# Fitting an antibody to a helix-turn-helix protein

Covering a polar surface strips away its water, so a binder must replace the lost hydrogen bonds while fitting whatever nonpolar groups lie nearby. That is the problem posed by this site on a helix-turn-helix domain-containing protein from Agathobaculum, where loops and helices mix exposed backbone, charges and hydrocarbon.

Target: MQEGLGVRLRRLRISQGLKQSSVAKSVGVKNGTISAYENGIRTPSFVTLTKLAEVYGVSVDYLIGNEYKNETVFSHLHGWQREFVVEVANLLIHKYDR

Starting antibody Fv: VH: QVQLQQSGPGLVKPSGTLSLTCAVSGASITGGYVWSWVRQSPGRGLEWIGGIFGDGSTNYSPSLKSRVTMSVDQPKNQFSLHLTSVTAADTAVYYCARFQDNNDYWGQGTLVTVSS VL: DIQLTQSPSSLSVSVGDRVTITCRASQAEDSDSAWYQQKPGKAPKLLLYADDILYSGVPSRFSGSGSGTDFTLTISSLQPEDFATYYCQHDYDGLFFGGGTKVEIK

Co-folded model of the target and the binder:
Amino acid sequence: MQEGLGVRLRRLRISQGLKQSSVAKSVGVKNGTISAYENGIRTPSFVTLTKLAEVYGVSVDYLIGNEYKNETVFSHLHGWQREFVVEVANLLIHKYDR
Amino acid sequence: QVQLQQSGPGLVKPSGTLSLTCAVSGASITGGYVWSWVRQSPGRGLEWIGGIFGDGSTNYSPSLKSRVTMSVDQPKNQFSLHLTSVTAADTAVYYCARFQDNNDYWGQGTLVTVSS
Amino acid sequence: DIQLTQSPSSLSVSVGDRVTITCRASQAEDSDSAWYQQKPGKAPKLLLYADDILYSGVPSRFSGSGSGTDFTLTISSLQPEDFATYYCQHDYDGLFFGGGTKVEIK
């Protein structure tokens, strides 16, 4: 099963009785930005995706539809997971290299 | 490194179907990303056509929705655009893209001319 | 539906000039804006996202601001490589672009 990220985000928010504005405040984005994610207009950054996962109490793997591999953190990275780790590493390197 | 490589014919007859394909490397098309098509008419700005997730779910621009179909070919790691009943007004440079908060990836662009 | 009105549509300027481009959304959806640069024959290039954050590798002479429905791109001292067309972008329930501003050499 590979639902789109936006559909999964909307389902999680509705199932937890949360408003888009509440989630937006919790992750540090504008209200319309949550709508754009849910409607499949734009994909969150990996940093924002981790904050969304924290708000909803799920793993990043769950959000992207990789449920059978929720226990597999970093040991078998592939595709978007590898890209995610590289992006986070680059942000950290940039922040602390100065 | 994520790269988007476009292919497809640059000339389409009026009332025909415009068909373009975008091959994705450096990322899996079945991830949580939305894969988008945008066009640009000569001498005017950019127009969003729509987007598709790896599962095939879509969101199309309301002005084009009746003529647009998008699809994903997961084995080939590709997504495609089909625009039916084209006219001269559909002549444009077409781009595939992946929009993300802090990062964009764009294809190289394909000029598609609608002409007899 | 959101319409983005970009002004001016074109500028004739000299190297070293300060350039200001404005973008107005027809309604406030409380969503982020972005700015793109495009040169002939090339795909658009992201300059700023989230209203005022520079994309990686973009020179600091580029800056952005946004308030409500009004968004601004500023080039503090125009360089020869900055002659291009600039687009604002805003999203919510669709992805919307401004009409473009062509920055030309005087």
């Amino acid at each position: 099963m590979q639902e789109g990220l936006g559909v999964r985000l909307r389902r999680l928010r509705i199932s937890q009785g949360l408003k888009q504005s509440s989630v937006a405040k919790s992750v540090g984005v504008k209200n319309g930005t949550i709508s754009a994610y849910e409607n499949g207009i734009r994909t969150p950054s990996f940093v924002t995706l981790t904050k969304l996962a924290e708000v909803y109490g799920v793993s990043v793997d769950y959000l992207i539809g990789n449920e059978y591999k929720n226990e597999t953190v970093f040991s078998h990275l592939h595709g978007w997971q590898r890209e995610f780790v590289v992006e986070v590493a680059n942000l950290l390197i940039h922040k602390y290299d100065r | 490194q994520v790269q988007l490589q476009q292919s497809g014919p640059g000339l389409v007859k009026p009332s025909g179907t415009l068909s373009l394909t975008c091959a994705v490397s450096g990322a899996s098309i079945t991830g949580g990303y939305v894969w988008s098509w945008v066009r640009q008419s000569p001498g005017r700005g950019l127009e969003w056509i729509g987007g598709i997730f790896g599962d095939g779910s879509t969101n199309y621009s309301p002005s084009l929705k009746s003529r647009v179909t998008m699809s994903v070919d997961q084995p080939k790691n590709q997504f495609s655009l089909h625009l039916t009943s084209v006219t001269a007004a559909d002549t444009a440079v077409y781009y595939c893209a992946r929009f993300q908060d802090n990062n964009d990836y764009w294809g190289q662009g394909t000029l598609v001319t609608v002409s007899s | 539906d959101i319409q983005l009105t970009q002004s001016p549509s074109s500028l004739s300027v000299s190297v070293g000039d300060r350039v200001t481009i404005t973008c107005r959304a027809s309604q406030a959806e409380d969503s982020d804006s972005a700015w793109y640069q495009q040169k002939p024959g090339k795909a658009p290039k992201l300059l700023l996202y989230a209203d005022d954050i520079l994309y990686s590798g973009v020179p600091s002479r580029f800056s952005g601001s946004g308030s409500g429905t009004d968004f601004t791109l500023t080039i503090s001292s125009l360089q020869p490589e900055d002659f291009a067309t600039y687009y604002c972008q805003h999203d919510y329930d669709g992805l919307f672009f401004g009409g473009g501003t062509k920055v030309e050499i005087k």

Numbering is sequential along each chain. H: and L: mark the antibody's heavy and light chains, and target residues have no prefix. All structures and effects on binding are computed, with none tested by experiment. Each mutant is built on, and compared with, the best design so far, called the current lead.

## Mutant 1

What happens on changing H:valine 34 to phenylalanine?

Prediction: The modelled interaction gets weaker. In CDR-H1, valine rests against Gly40 and Arg42 while its backbone hydrogen-bonds to Thr43. The mutant has no reliable pose, perhaps because a ring is too bulky here.

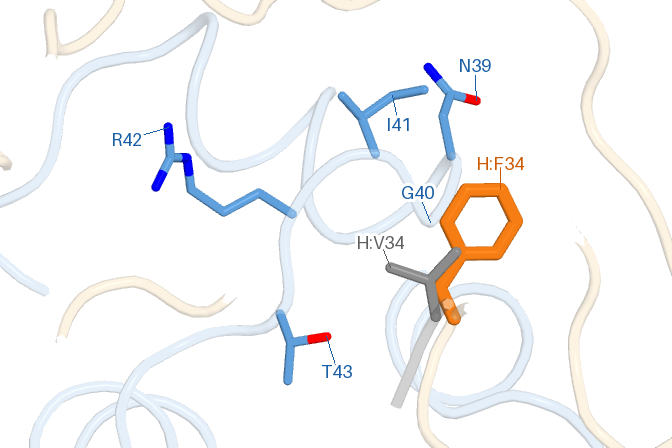
H:Val34 to Phe near Gly40, Arg42 and Thr43, with the old side chain gray, the new orange and the target blue. Here and below, any dashes link polar atoms that lie close in one sampled model; only those that persist from model to model count as bonds in the text.

## Mutant 2

How do H:serine 28 to proline and H:phenylalanine 53 to tyrosine fare together?

Prediction: The predicted effect is positive, and both mutations enter the current lead. Tyrosine keeps the CDR-H2 ring against Gly4, Leu5 and Gly40 and adds a hydrogen bond to the Gly6 backbone. That plausibly helps, but the proline may also contribute despite making no steady contact.

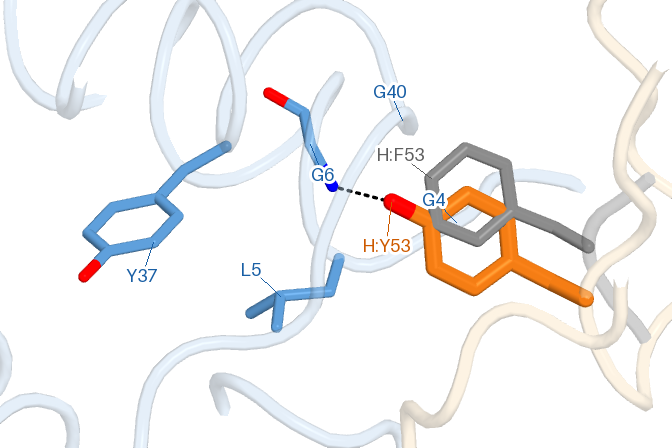
H:Phe53 to Tyr beside Gly4, Leu5, Gly6 and Gly40.

## Mutant 3

What about H:tyrosine 53 to isoleucine with L:aspartate 32 to glycine?

Prediction: This pair is predicted to weaken binding greatly. No dependable pose emerges. Isoleucine lacks tyrosine's ring and hydroxyl, and glycine cannot supply the CDR-L1 aspartate's hydrogen bond to Thr33. Either loss could matter.

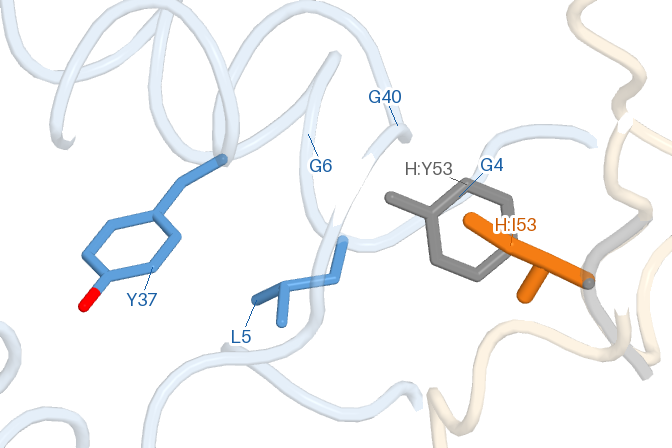
H:Tyr53 to Ile, overlaid on the earlier pose near Gly4, Leu5 and Gly6.

## Mutant 4

What follows from L:leucine 95 to tyrosine?

Prediction: The mutant is far inferior by the score. Leucine in CDR-L3 makes a hydrophobic contact with Ile41. With tyrosine the pose is uncertain, suggesting that a larger, more polar group fits poorly.

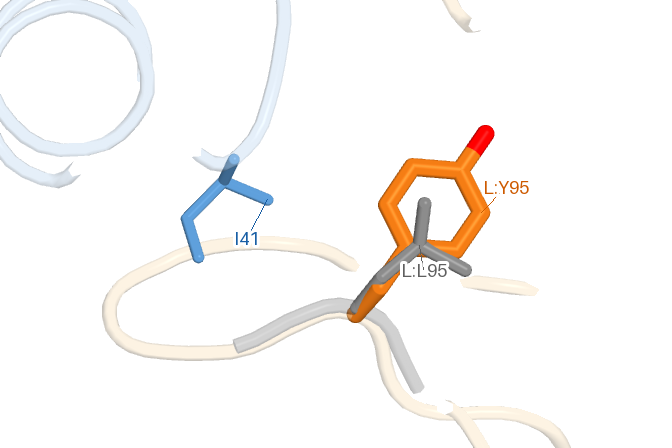
L:Leu95 to Tyr beside Ile41.

## Mutant 5

How does H:glycine 32 to threonine compare?

Prediction: It is predicted to be harmless, with no real gain, and is not kept. Glycine in CDR-H1 only grazes Leu5, Thr43 and Ile64. Threonine settles against Leu5 and Ile64, but apparently buries too little to matter.

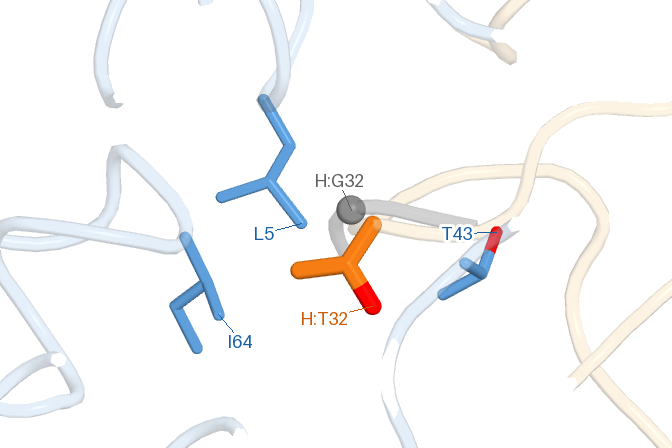
H:Gly32 to Thr near Leu5, Thr43 and Ile64.

## Mutant 6

What if H:glycine 32 to glutamine accompanies H:tyrosine 53 to lysine?

Prediction: The predicted effect is negative. The model finds no convincing pose. Glutamine would bring an amide toward nonpolar Leu5 and Ile64, while lysine replaces a packed ring with a flexible charge. Their effects cannot be separated.

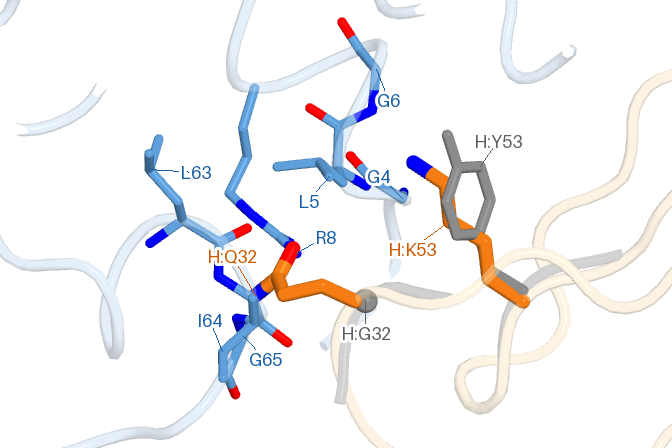
H:Tyr53 to Lys and H:Gly32 to Gln, overlaid on the earlier pose near Leu5, Gly6 and Ile64.

## Mutant 7

What comes of H:aspartate 55 to valine plus L:aspartate 32 to glutamate?

Prediction: The modelled interaction gets stronger, and the current lead takes both. Valine in CDR-H2 gives up a hydrogen bond to the Glu3 backbone and lies against Gln2 and Glu67. Glutamate keeps the bond to Thr33 and also reaches Lys30. Its extra length may help, as may removing a negative charge near Glu3.

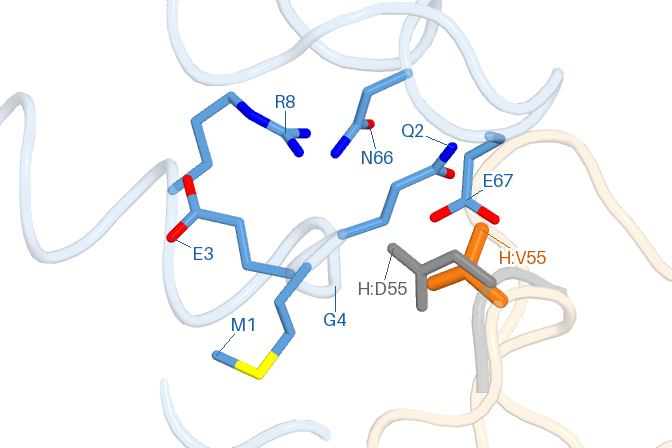
H:Asp55 to Val near Gln2, Glu3 and Glu67.

## Mutant 8

How about H:serine 36 to leucine with H:aspartate 101 to glycine?

Prediction: The combination is predicted to be harmful. Leucine, like serine, only brushes Ile41. Glycine in CDR-H3 loses aspartate's hydrogen bonds to Tyr37 and the Thr43 and Ser45 backbones, which seems the likelier cause.

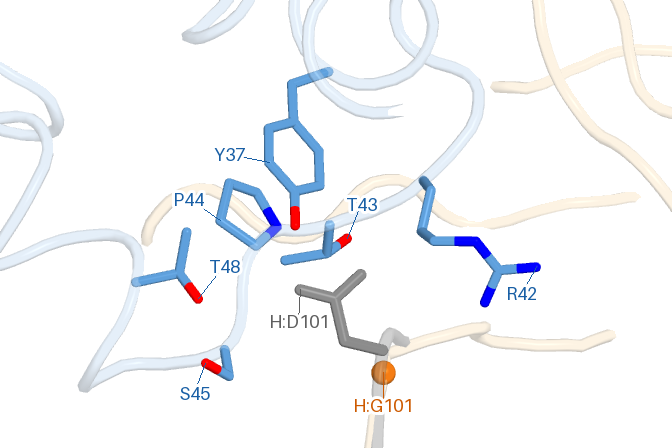
H:Asp101 to Gly near Tyr37, Thr43 and Ser45.

## Mutant 9

What results from H:glycine 31 to arginine and H:tyrosine 53 to leucine?

Prediction: The modelled interaction gets much weaker. No trustworthy pose remains. Arginine adds bulk to CDR-H1 where glycine skims Ile64, Glu67 and Tyr68, and leucine cannot reproduce tyrosine's bond to Gly6. Either could be responsible.

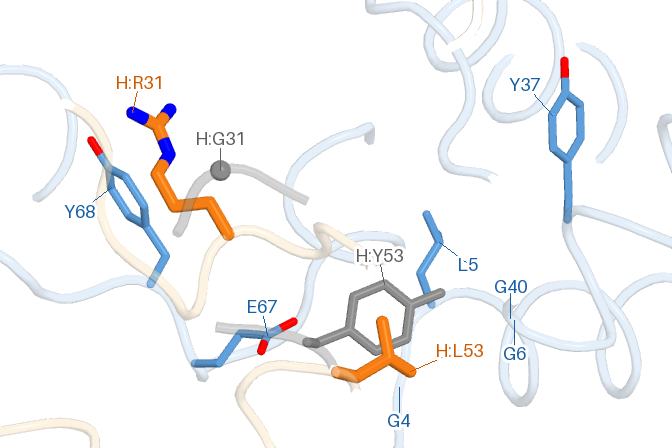
H:Tyr53 to Leu and H:Gly31 to Arg near Gly6, Glu67 and Tyr68.

## Mutant 10

What does H:glycine 31 to serine do alone?

Prediction: It is inferior by the score. Glycine's faint contacts disappear and serine finds no steady partner. In this background, the loop may pay for lost flexibility without gaining a hydrogen bond.

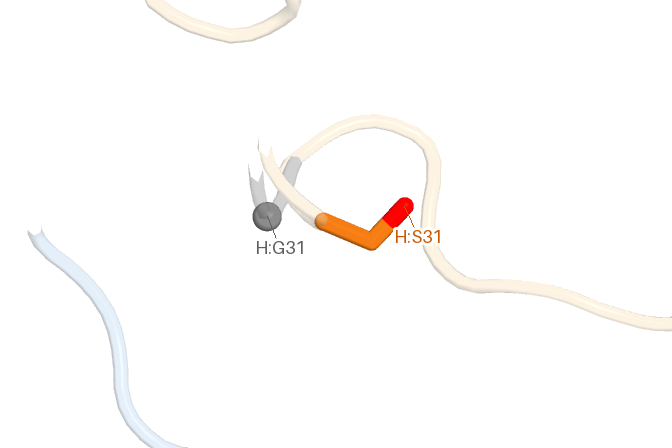
H:Gly31 to Ser, with the old binder overlaid on the new pose and no target residue close enough to draw.

## Mutant 11

What is the effect of L:aspartate 91 to alanine?

Prediction: The mutation is predicted to be helpful and joins the current lead. Aspartate in CDR-L3 touches Ala36 and Ile41 and forms a salt bridge with Arg42, whereas alanine simply rests against Arg42. Burying the carboxylate may cost more than the salt bridge repays.

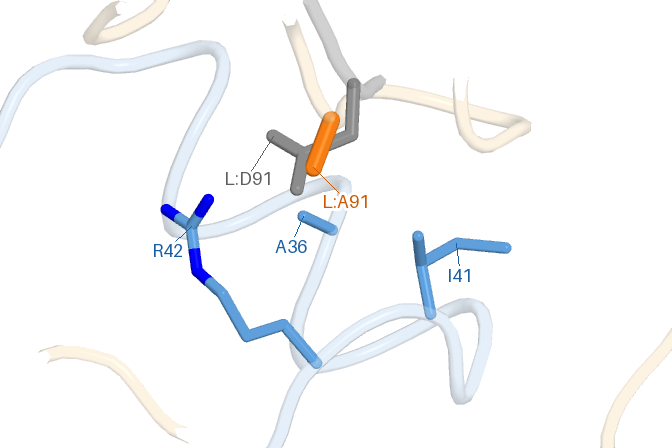
L:Asp91 to Ala near Ala36, Ile41 and Arg42.

## Mutant 12

Where does H:glycine 32 to phenylalanine take the design?

Prediction: It is predicted to strengthen binding and is carried forward. Where glycine hardly touches the target, the ring nestles against Leu5, Thr43, Phe46, Leu49 and Ile64. It probably covers a hydrophobic patch that threonine only partly reaches.

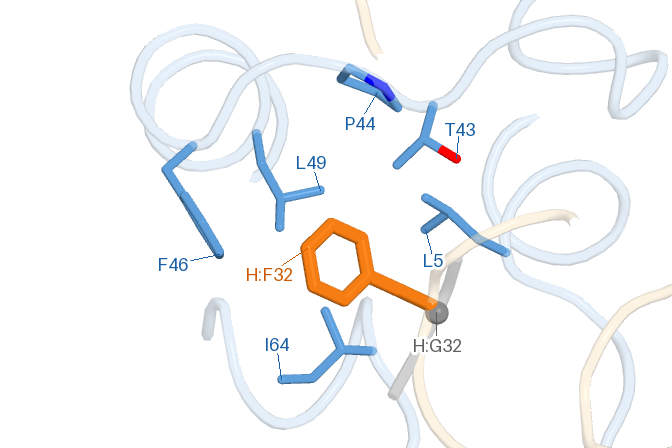
H:Gly32 to Phe among Leu5, Phe46, Leu49 and Ile64.

## Mutant 13

How do H:phenylalanine 99 to leucine and L:aspartate 51 to tryptophan perform?

Prediction: The predicted effect is negative. Leucine preserves the CDR-H3 backbone bond to Thr43. Tryptophan in CDR-L2 trades a salt bridge with Lys30 for packing, and H:Asp101 loses its bond to the Ser45 backbone. These contacts do not single out a cause.

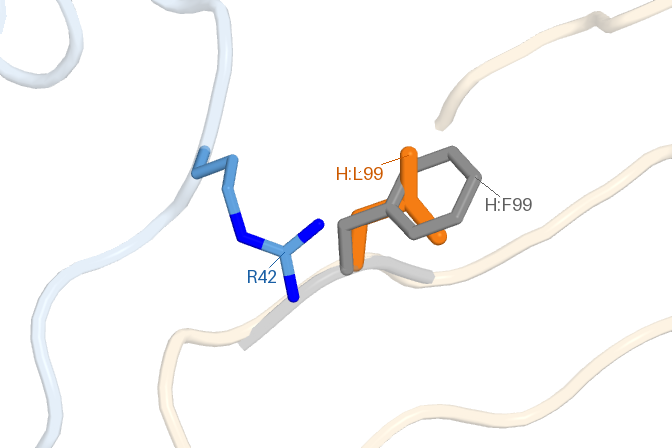
H:Phe99 to Leu near Arg42, with the old binder overlaid on the new pose.

## Mutant 14

And H:phenylalanine 99 to isoleucine with L:aspartate 51 to serine?

Prediction: The score is essentially unchanged, so the current lead stays. Isoleucine keeps the Thr43 backbone bond and adds packing against Arg42, while serine loses touch with Lys30. Either the changes offset each other or the salt bridge contributes little.

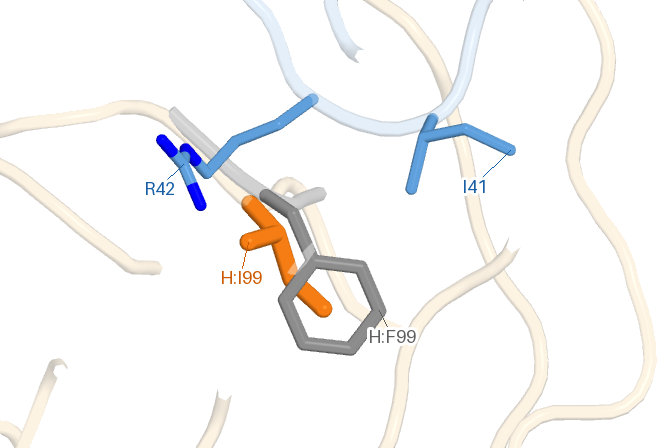
H:Phe99 to Ile near Ile41 and Arg42.

## Mutant 15

What happens when H:glycine 31 to serine is paired with H:valine 55 to aspartate?

Prediction: This mutant is superior by the score and becomes the current lead. Serine now hydrogen-bonds to the Gln2 and Glu3 backbones, and its own backbone bonds to Leu5 and Arg8. The restored aspartate adds a bond to the Gly4 backbone, which valine's side chain cannot make. The contrast with mutant 10 suggests that serine depends on context, perhaps on H:Asp55 or the neighboring H:Phe32.

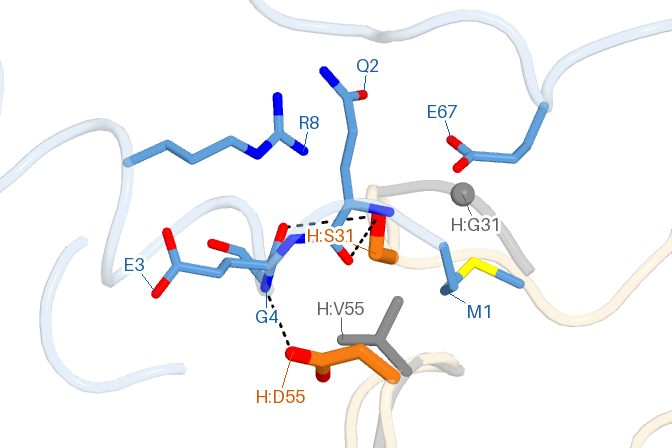
H:Val55 to Asp and H:Gly31 to Ser near Gln2, Glu3, Gly4 and Arg8, with the old binder overlaid on the new pose.

## Mutant 16

What about H:serine 57 to proline alongside H:aspartate 101 to serine?

Prediction: Together they are predicted to weaken binding. Proline in CDR-H2 meets Glu3, but H:Asp55 loses its bond to Gly4. H:Ser101 still bonds to Tyr37 and Thr43, yet lacks aspartate's Arg42 salt bridge and contacts with Pro44 and Ser45. Both loops may share the cost.

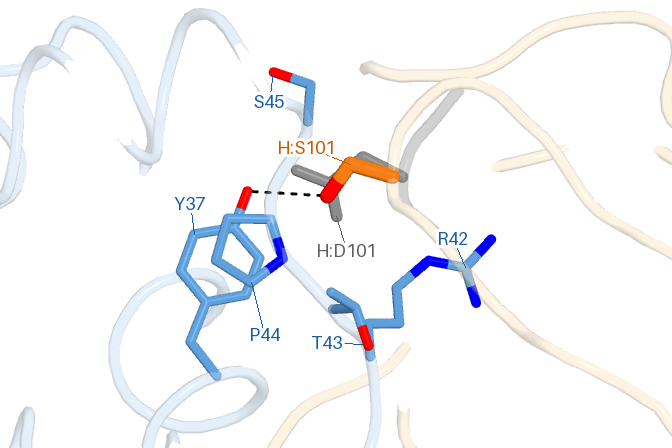
H:Asp101 to Ser near Tyr37, Arg42 and Ser45, with the old binder overlaid on the new pose.

## Mutant 17

How do H:aspartate 55 to glutamate and H:aspartate 101 to glutamine compare?

Prediction: They are predicted to be harmless but bring no advantage, and neither is kept. Glutamate retains the Gly4 bond. Glutamine loses the Arg42 salt bridge but preserves the hydrogen bonds and adds others to Ser45 and Thr48, which may compensate.

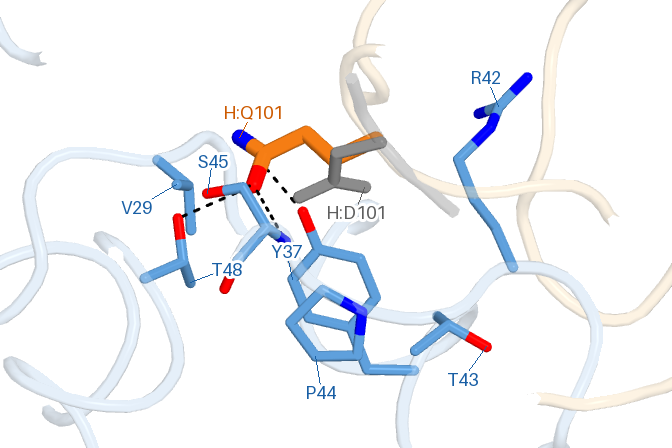
H:Asp101 to Gln near Tyr37, Arg42, Ser45 and Thr48.

## Mutant 18

What follows from H:tyrosine 33 to asparagine with H:asparagine 59 to threonine?

Prediction: The modelled interaction gets weaker. Asparagine in CDR-H1 keeps touching Thr43 and adds a hydrogen bond to it, while threonine in CDR-H2 maintains the bond to the Asn39 backbone. These contacts do not explain the decline, though CDR-H3's loosened grip on Ser45 might.

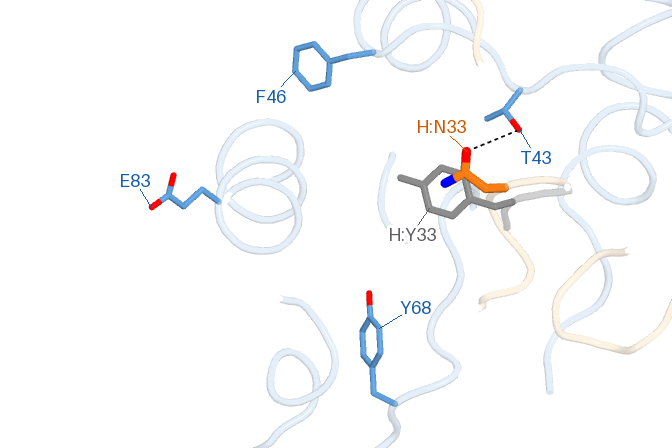
H:Tyr33 to Asn near Thr43, Phe46 and Tyr68.

## What this target wants

The best design is mutant 15, far superior to the start by the score and with a confidently modelled interface. It carries H:Pro28, H:Ser31, H:Phe32, H:Tyr53, L:Glu32 and L:Ala91.

Final Fv: VH: QVQLQQSGPGLVKPSGTLSLTCAVSGAPITSFYVWSWVRQSPGRGLEWIGGIYGDGSTNYSPSLKSRVTMSVDQPKNQFSLHLTSVTAADTAVYYCARFQDNNDYWGQGTLVTVSS VL: DIQLTQSPSSLSVSVGDRVTITCRASQAEDSESAWYQQKPGKAPKLLLYADDILYSGVPSRFSGSGSGTDFTLTISSLQPEDFATYYCQHAYDGLFFGGGTKVEIK

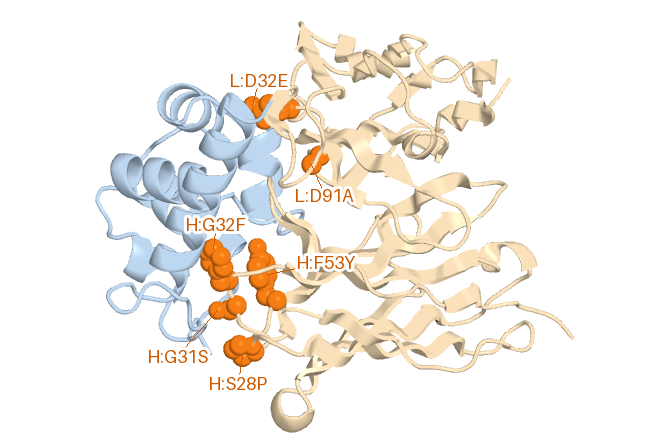
The final complex, with the target pale blue, the binder pale orange and side chains that differ from the start as orange spheres.

The predictions favor hydrogen bonds to the target's exposed backbone, backed by well-fitted nonpolar groups. The loop from Gly40 to Ser45 is central, held by H:Tyr33, H:Val34 and CDR-H3. There, H:101 appears to need a polar side chain with enough reach to bridge Tyr37 and Ser45, such as aspartate or glutamine.

Aromatic rings are favored at H:32, over the patch around Leu5, Phe46 and Ile64, and at H:53, beside Gly4 to Gly6. H:Ser31 and H:Asp55 together suit the N-terminal backbone. In the light chain, the models favor small, uncharged alanine at L:91, leucine at L:95 against Ile41, and an acid at L:32 near Lys30 and Thr33.

They argue against bulky rings at H:34 and L:95. Less certainly, since these mutations come in pairs, they also discourage losing the ring at H:53 or shortening H:101. A salt bridge is not automatically a predicted gain, and a mutation's value can change with its neighbors.